A proline, its rigid ring offering a small nonpolar surface to lean on, sat among the strands and loops of this site. It belonged to a putative Se/S carrier protein-like domain-containing protein from Clostridiaceae, and the binder was a nanobody, numbered here sequentially along its chain.

The target: MKNEEFYVIAFESTHHAIQTEKDLRTRFKIETIPTPREISASCGLSIKFSKDLFTDVTDLLKKDEKKYNVFRVEWVGGQRQITKVT

The starting nanobody: QVQLQESGGGLVQAGGSLRLSCAASGSTSNIFLMGWYRQAPGKQRELVAHSFRPGETYYADSVKGRFTISRDNAKNTVYLQMNSLKPEDTAVYYCNALQQRNEWSLDEYWGQGTQVTVSS

The predicted pose of the binder on its target:
């Protein structure tokens, strides 16, 4: 659904994105996506996951020593809002 | 659907060079990223190099300075120039592509692989 709230993980490198996707895929339903235009990231690959997984995914990510940022994607008044939550 | 076809593999002496090519065909609009993986016998498949948006490339540490990835977007083709080859580079090399289906999804495709054998 195009108005569903979800989260995006942004990375500094595509290698970090690919490694993180492989780690998360074994435990969670996640998707690799193009980095949204609103996110000023150093690479163009991001990971999308549903809001229900926020705590579980972010708890696992806290063990990661490499830089990442998590963003919330939502629609407010029919307009797309992308907010950094980390 | 995207089909990937690798070429350029073969047998080469250590210190030699090979150039791999991978052409994408079919519904090839919006191919976001193309790259190369390799798998040696008894080992897991590993990322070798990939290229997306202009100027954005990645190389595995084991191949930096020896391998160069390049991409011809007009032909939807990716190349891997492999110089100073070592026996440890012996593997099946697989082409990989990510195609943007919409702003929130990518589809992944793999080639059948091409054998590279480096003899001492």
């Amino acid at each position: 659904m195009k108005n569903e709230e979800f989260y995006v993980i942004a990375f500094e490198s595509t290698h970090h994105a690919i490694q993180t996707e492989k780690d998360l895929r074994t435990r969670f339903k996640i998707e690799t996506i193009p980095t949204p235009r609103e996110i000023s990231a150093s690479c163009g690959l991001s990971i999308k996951f549903s809001k229900d997984l926020f705590t579980d995914v972010t708890d696992l990510l806290k063990k990661d020593e490499k830089k990442y940022n998590v963003f919330r994607v939502e629609w407010v008044g029919g307009q797309r809002q992308i907010t950094k939550v980390t | 659907q995207v089909q990937l076809q690798e070429s350029g593999g073969g047998l080469v002496q250590a210190g030699g060079s090979l150039r791999l090519s991978c052409a994408a065909s079919g519904s090839t609009s919006n191919i976001f990223l193309m790259g190369w993986y390799r798998q040696a016998p008894g080992k897991q498949r590993e990322l070798v190099a990939h290229s997306f948006r202009p100027g954005e490339t990645y190389y595995a540490d084991s191949v930096k300075g020896r391998f160069t990835i390049s991409r011809d977007n007009a032909k939807n083709t990716v190349y891997l120039q492999m110089n100073s080859l070592k026996p440890e580079d012996t593997a099946v090399y697989y082409c990989n592509a990510l195609q943007q289906r919409n702003e929130w999804s990518l589809d992944e495709y793999w080639g059948q692989g091409t054998q590279v054998t480096v003899s001492s």

Every structure was computed, and every effect on binding was inferred from those models, with nothing measured.

That proline was the target's P34, and the binder's F32, Q100 and L106 gathered around it. Nearby, binder W104 lay against target F6, I33, P36, V73 and R80, while binder E103 formed a salt bridge with that arginine. CDR2 faced the target's helical T14 and H15. Each variant was built on the best design so far, which we will call the template.

## Variant 1: E56M, Y58K, N102R

Seemingly, this variant's predicted affinity was far lower than the template's. No reliable pose emerged. Binder Y58 had both hydrogen-bonded to and rested against target H15, whereas binder E56 and N102 had little or no contact. Losing the ring may have mattered, as may the shift toward positive charge, but we cannot separate them.

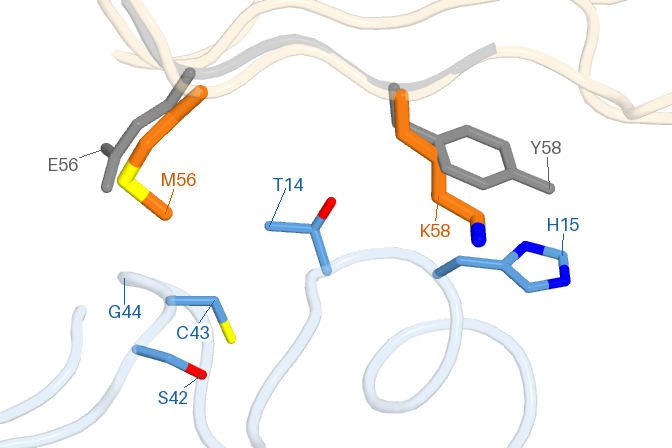
Y58K and E56M laid onto the earlier pose near target T14, H15 and G44, with old side chains gray, new ones orange and target residues blue. Throughout, dashed lines are the polar contacts of just the one model drawn; some don't hold up in repeat predictions, and the text doesn't count them.

## Variant 2: L33M, Y58H, E103I

What these mutations did, basically, was sharply reduce predicted binding, leaving no dependable pose. Binder L33 had only grazed target L45, but Y58 had engaged target H15, and isoleucine could not replace E103's salt bridge to target R80. That lost charge pair was one plausible cause.

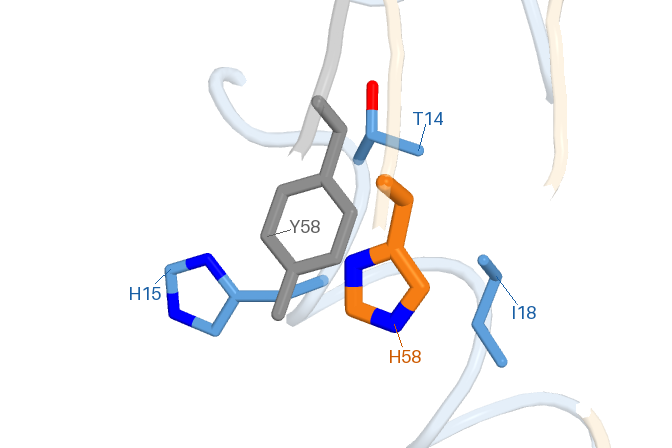
Y58H beside target T14, H15 and I18.

## Variant 3: F32Y

Carrying F32Y, the binder was improved in predicted binding, and it became the template. In CDR1, the phenylalanine had lain against target P34, G44 and L45. Tyrosine kept the first two and added a hydrogen bond to the G44 backbone, while binder L33 settled against target L45. Glycine leaves its backbone accessible, so a ring tipped with a hydroxyl probably suited this spot.

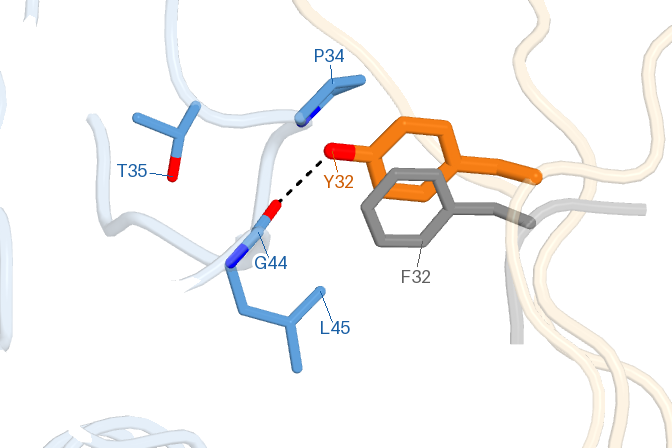
F32Y among target P34, T35, G44 and L45.

## Variant 4: Q100L

What happened to computed binding with Q100L was that it went down. Both glutamine and leucine, in CDR3, rested on target P34, so the contacts did not explain the loss. A greasier side chain beside a proline was no automatic gain.

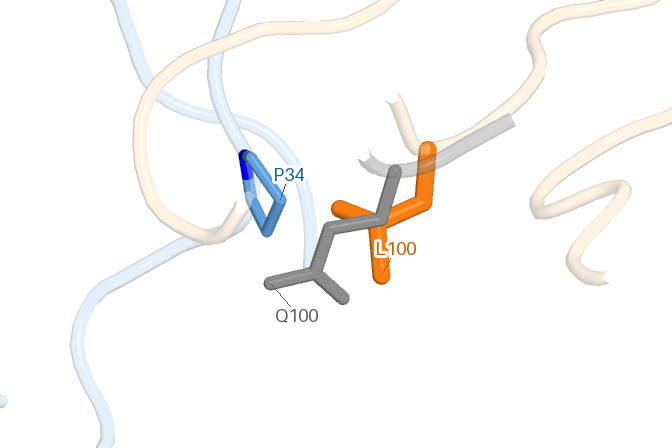
Q100L next to target P34.

## Variant 5: F52M, Y58W, L106P

The computed verdict on this trio was greatly reduced binding, with no trustworthy pose. Binder F52 had covered target G44, Y58 had met target H15, and L106 had spanned target T32, I33 and P34. Proline might have distorted CDR3, although the other mutations could equally have been responsible.

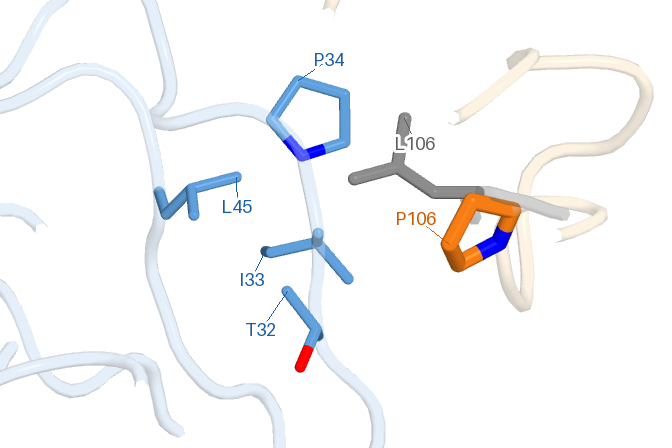
L106P laid onto the earlier pose, by target T32, I33, P34 and L45.

## Variant 6: L33N, Y58H, L106K

With these mutations made, the binder was expected to bind far worse, and its placement became uncertain. Binder L33 had leaned on target L45, and L106 on the strand leading to target P34. Exchanging both leucines for polar or charged residues may have weakened that nonpolar contact, though position 58 changed too.

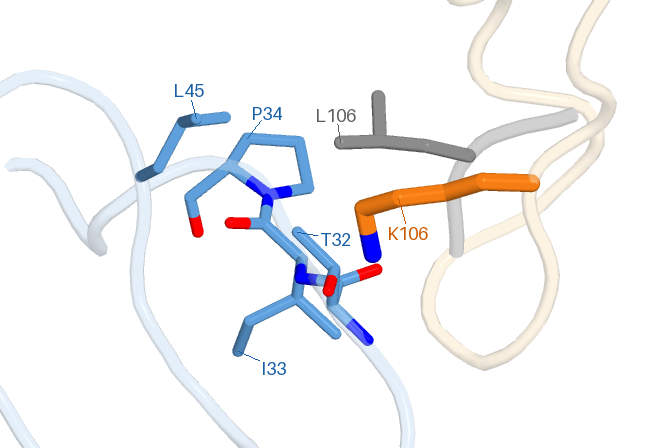
L106K superimposed on the earlier pose, near target T32, I33, P34 and L45.

## Variant 7: Y58D

Seemingly, the Y58D variant's modelled affinity was about the same as the template's, so the template stayed. Tyrosine had rested on target H15. Aspartate instead touched target T14 and hydrogen-bonded to its backbone, while binder H50 lost its own bond to T14. This looked like an even trade, and it showed that the ring at 58 was dispensable.

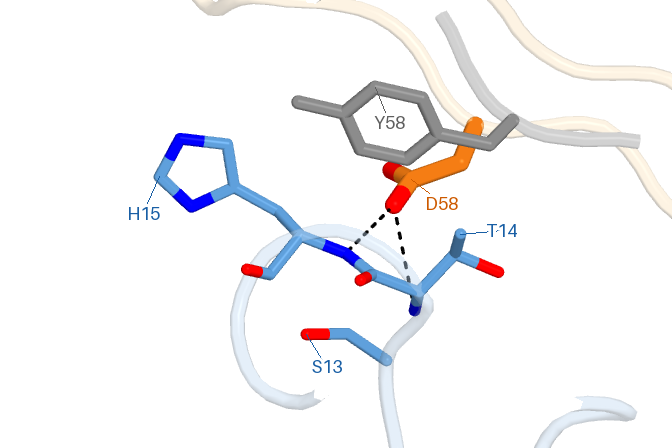
Y58D beside target S13, T14 and H15.

## Variant 8: Y32L, Y58L, L98F

What this combination did was cut predicted binding drastically, and no convincing pose remained. Leucine at binder position 32 had no hydroxyl to offer the target's G44 backbone. Phenylalanine at 98 added bulk where leucine had met target L45. Either could have hurt, as could leucine at 58.

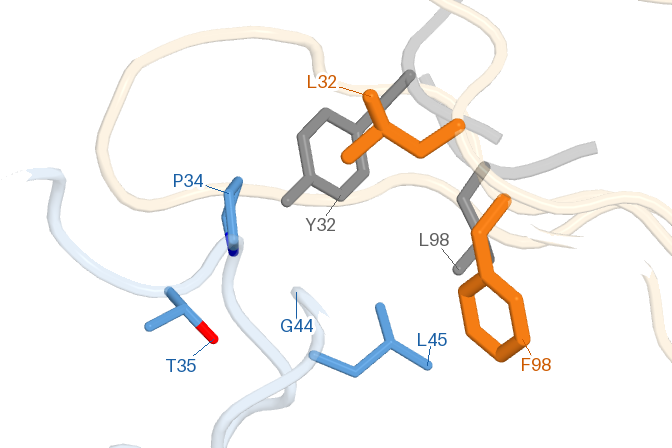
Y32L and L98F near target P34, T35, G44 and L45.

## Variant 9: Y32K, L33I, L106Y

Carrying these mutations, the binder was severely impaired in predicted binding and could not be placed with confidence. A flexible, charged lysine replaced the ring over target P34 and G44, while the leucines facing target L45 and I33 both changed shape. Disturbing so much of one patch was perhaps too much.

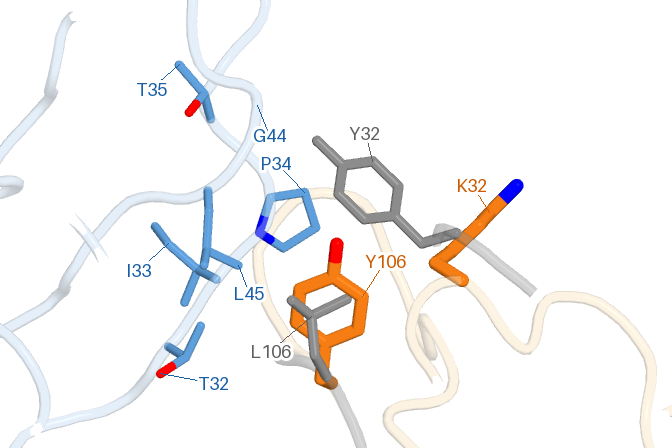
L106Y and Y32K around target T32, I33, P34, G44 and L45.

## Variant 10: L33N

With L33N alone, predicted binding went down. Leucine had packed against target L45, which asparagine only brushed. Binder L47, F52 and Y58 gained contacts, while H50 lost its hydrogen bond to target T14. Asparagine's amide may have been a poor neighbour for L45, but with the interface shifting so widely, the cause was uncertain.

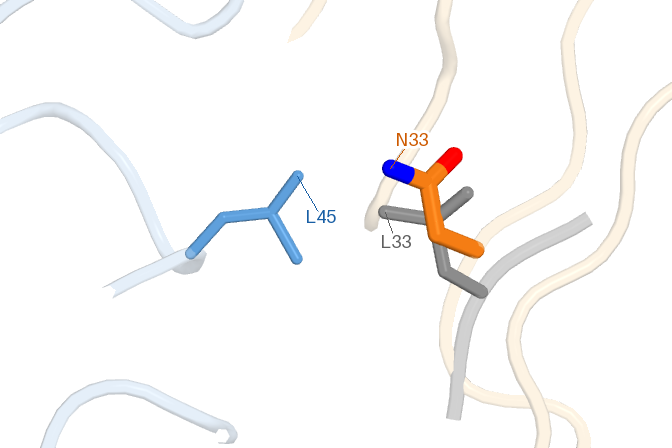
L33N beside target L45.

## Variant 11: L98M

The modelled verdict on L98M was essentially unchanged binding, and it was not kept. In CDR3, leucine had sat against target L45, while methionine merely skimmed L45 and T32. Elsewhere, binder F52 reached L45, binder Y58 moved from target H15 to T14, and H50's hydrogen bond disappeared. Gains and losses apparently cancelled.

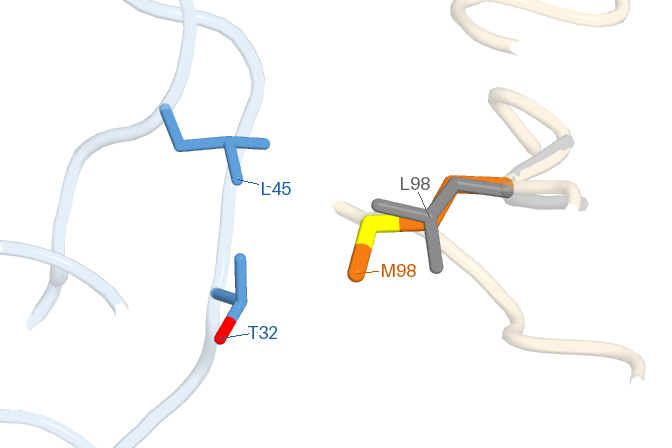
L98M near target T32 and L45.

## Variant 12: N102S

With N102S made, the binder was expected to bind about equally well, and the template stood. Asparagine had no stable partner, and serine scarcely reached target P34. Swapping small polar residues at the fringe of CDR3 presumably changed little.

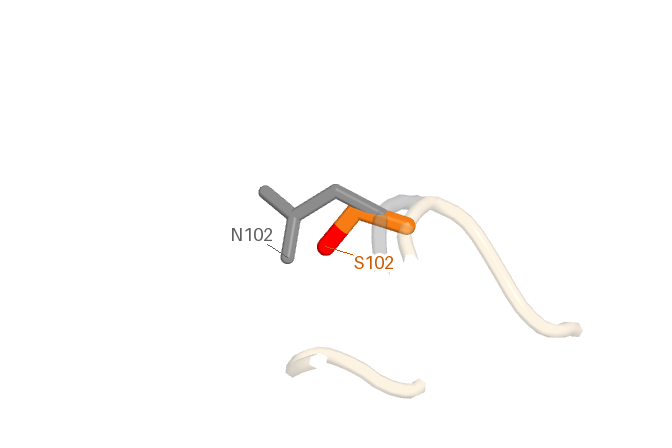
N102S, with no target residue close enough to be drawn.

## Variant 13: L106F

The L106F variant's predicted affinity was lower than the template's. Phenylalanine retained leucine's contacts with target T32, I33 and P34, and even added L45. But binder H50 came away from target T14, and F52 from target G44, while binder L47 and Y58 met target I18. The larger ring may have nudged the whole nanobody into a poorer fit.

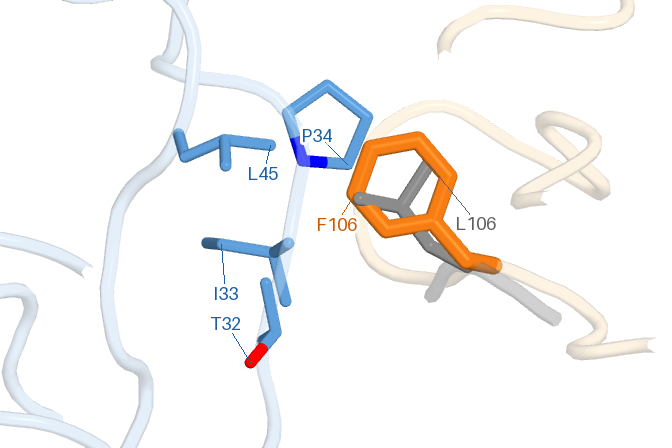
L106F against target T32, I33, P34 and L45.

## Variant 14: P54G, Y58D, E108T

What these mutations did was boost predicted binding, and all were carried into the new template. Binder D58 hydrogen-bonded to target T14, replacing tyrosine's contact with H15, as H50 again gave up its bond. Binder L47 gained target I18, and F52 gained target L45. Positions 54 and 108 had no lasting contact before or after. Since Y58D alone had been neutral, they probably contributed indirectly, perhaps through loop flexibility or charge.

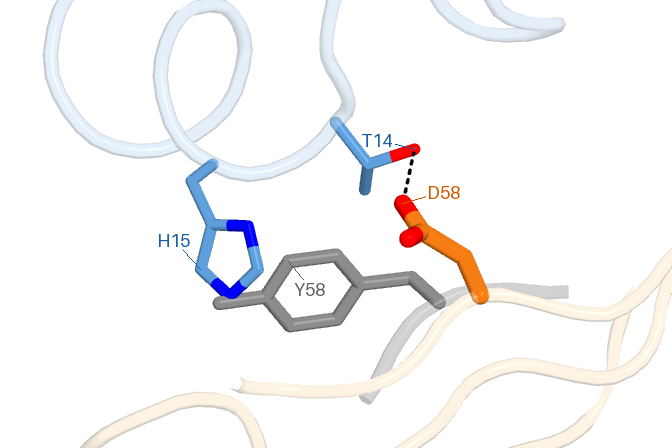
Y58D next to target T14 and H15.

## Variant 15: D58S, Q100P, L106F

Carrying this set, the binder was impaired in computed binding. Binder S58 touched target T14 without aspartate's hydrogen bond, and P100 lost glutamine's contact with target P34. Binder F106 again reached target L45, and H50 picked up target I18. L106F had already hurt alone, but its share here was unknown.

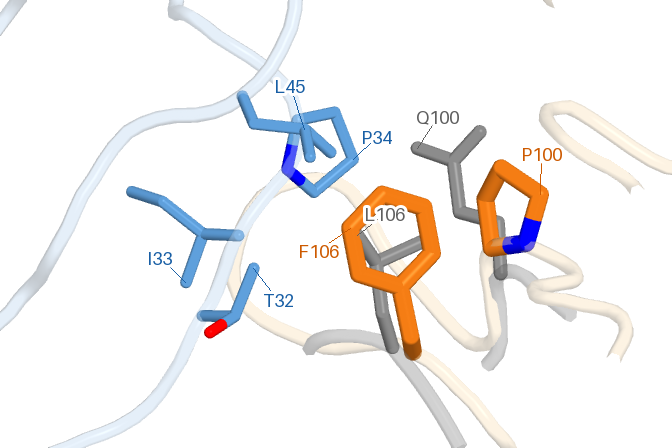
L106F and Q100P near target T32, I33, P34 and L45.

## Variant 16: L33T, R53I, L98M

What happened to predicted binding here was that it went up, and these mutations were kept. Binder T33 gave up leucine's contact with target L45, while M98 packed against L45 where the template's leucine had only grazed it. Position 53 made no steady contact either way. Methionine may have taken over the work of position 33, which would explain why losing that leucine was tolerable this time. Still, L98M alone had been neutral on an earlier template, so no single mutation earned the credit.

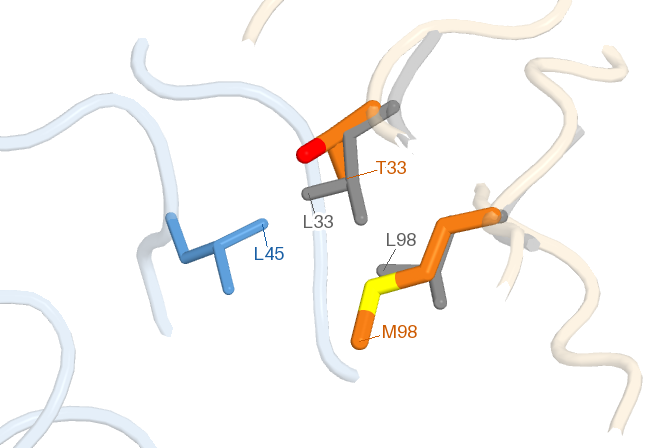
L98M and L33T beside target L45.

## What the target wanted

That variant was the best overall, with a confidently modelled interface and far better predicted binding than the start. It carried F32Y, L33T, R53I, P54G, Y58D, L98M and E108T.

The final nanobody: QVQLQESGGGLVQAGGSLRLSCAASGSTSNIYTMGWYRQAPGKQRELVAHSFIGGETDYADSVKGRFTISRDNAKNTVYLQMNSLKPEDTAVYYCNAMQQRNEWSLDTYWGQGTQVTVSS

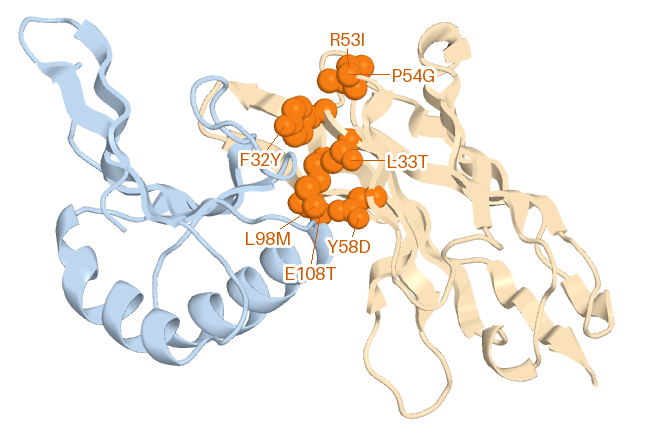
The whole final complex, with the target pale blue, the binder pale orange and side chains that differ from the start as orange spheres.

Around target P34 and G44, the predictions favored tyrosine at binder position 32, supplying both a ring and a backbone hydrogen bond. This was the only gain traced to a single mutation. They also preferred glutamine over leucine at 100, and leucine over phenylalanine at 106. Target L45 was covered by binder Y32, F52 and M98, suggesting that it needed nonpolar company, though not necessarily from position 33.

On the target's helix, the favored design placed a small hydrogen-bonding residue, D58, at T14, alongside binder H50. The framework helped too, with binder L47 and Y37 on target I18 and binder Q44 hydrogen-bonded to target K22. Across the site, binder W104 and the salt bridge from E103 to target R80 persisted, though neither was tested alone.

The predictions argued against extra bulk at 106, leucine at 100 and asparagine at 33. They also argued against replacing several contacting residues together, since the combinations that helped each included positions with no steady target contact.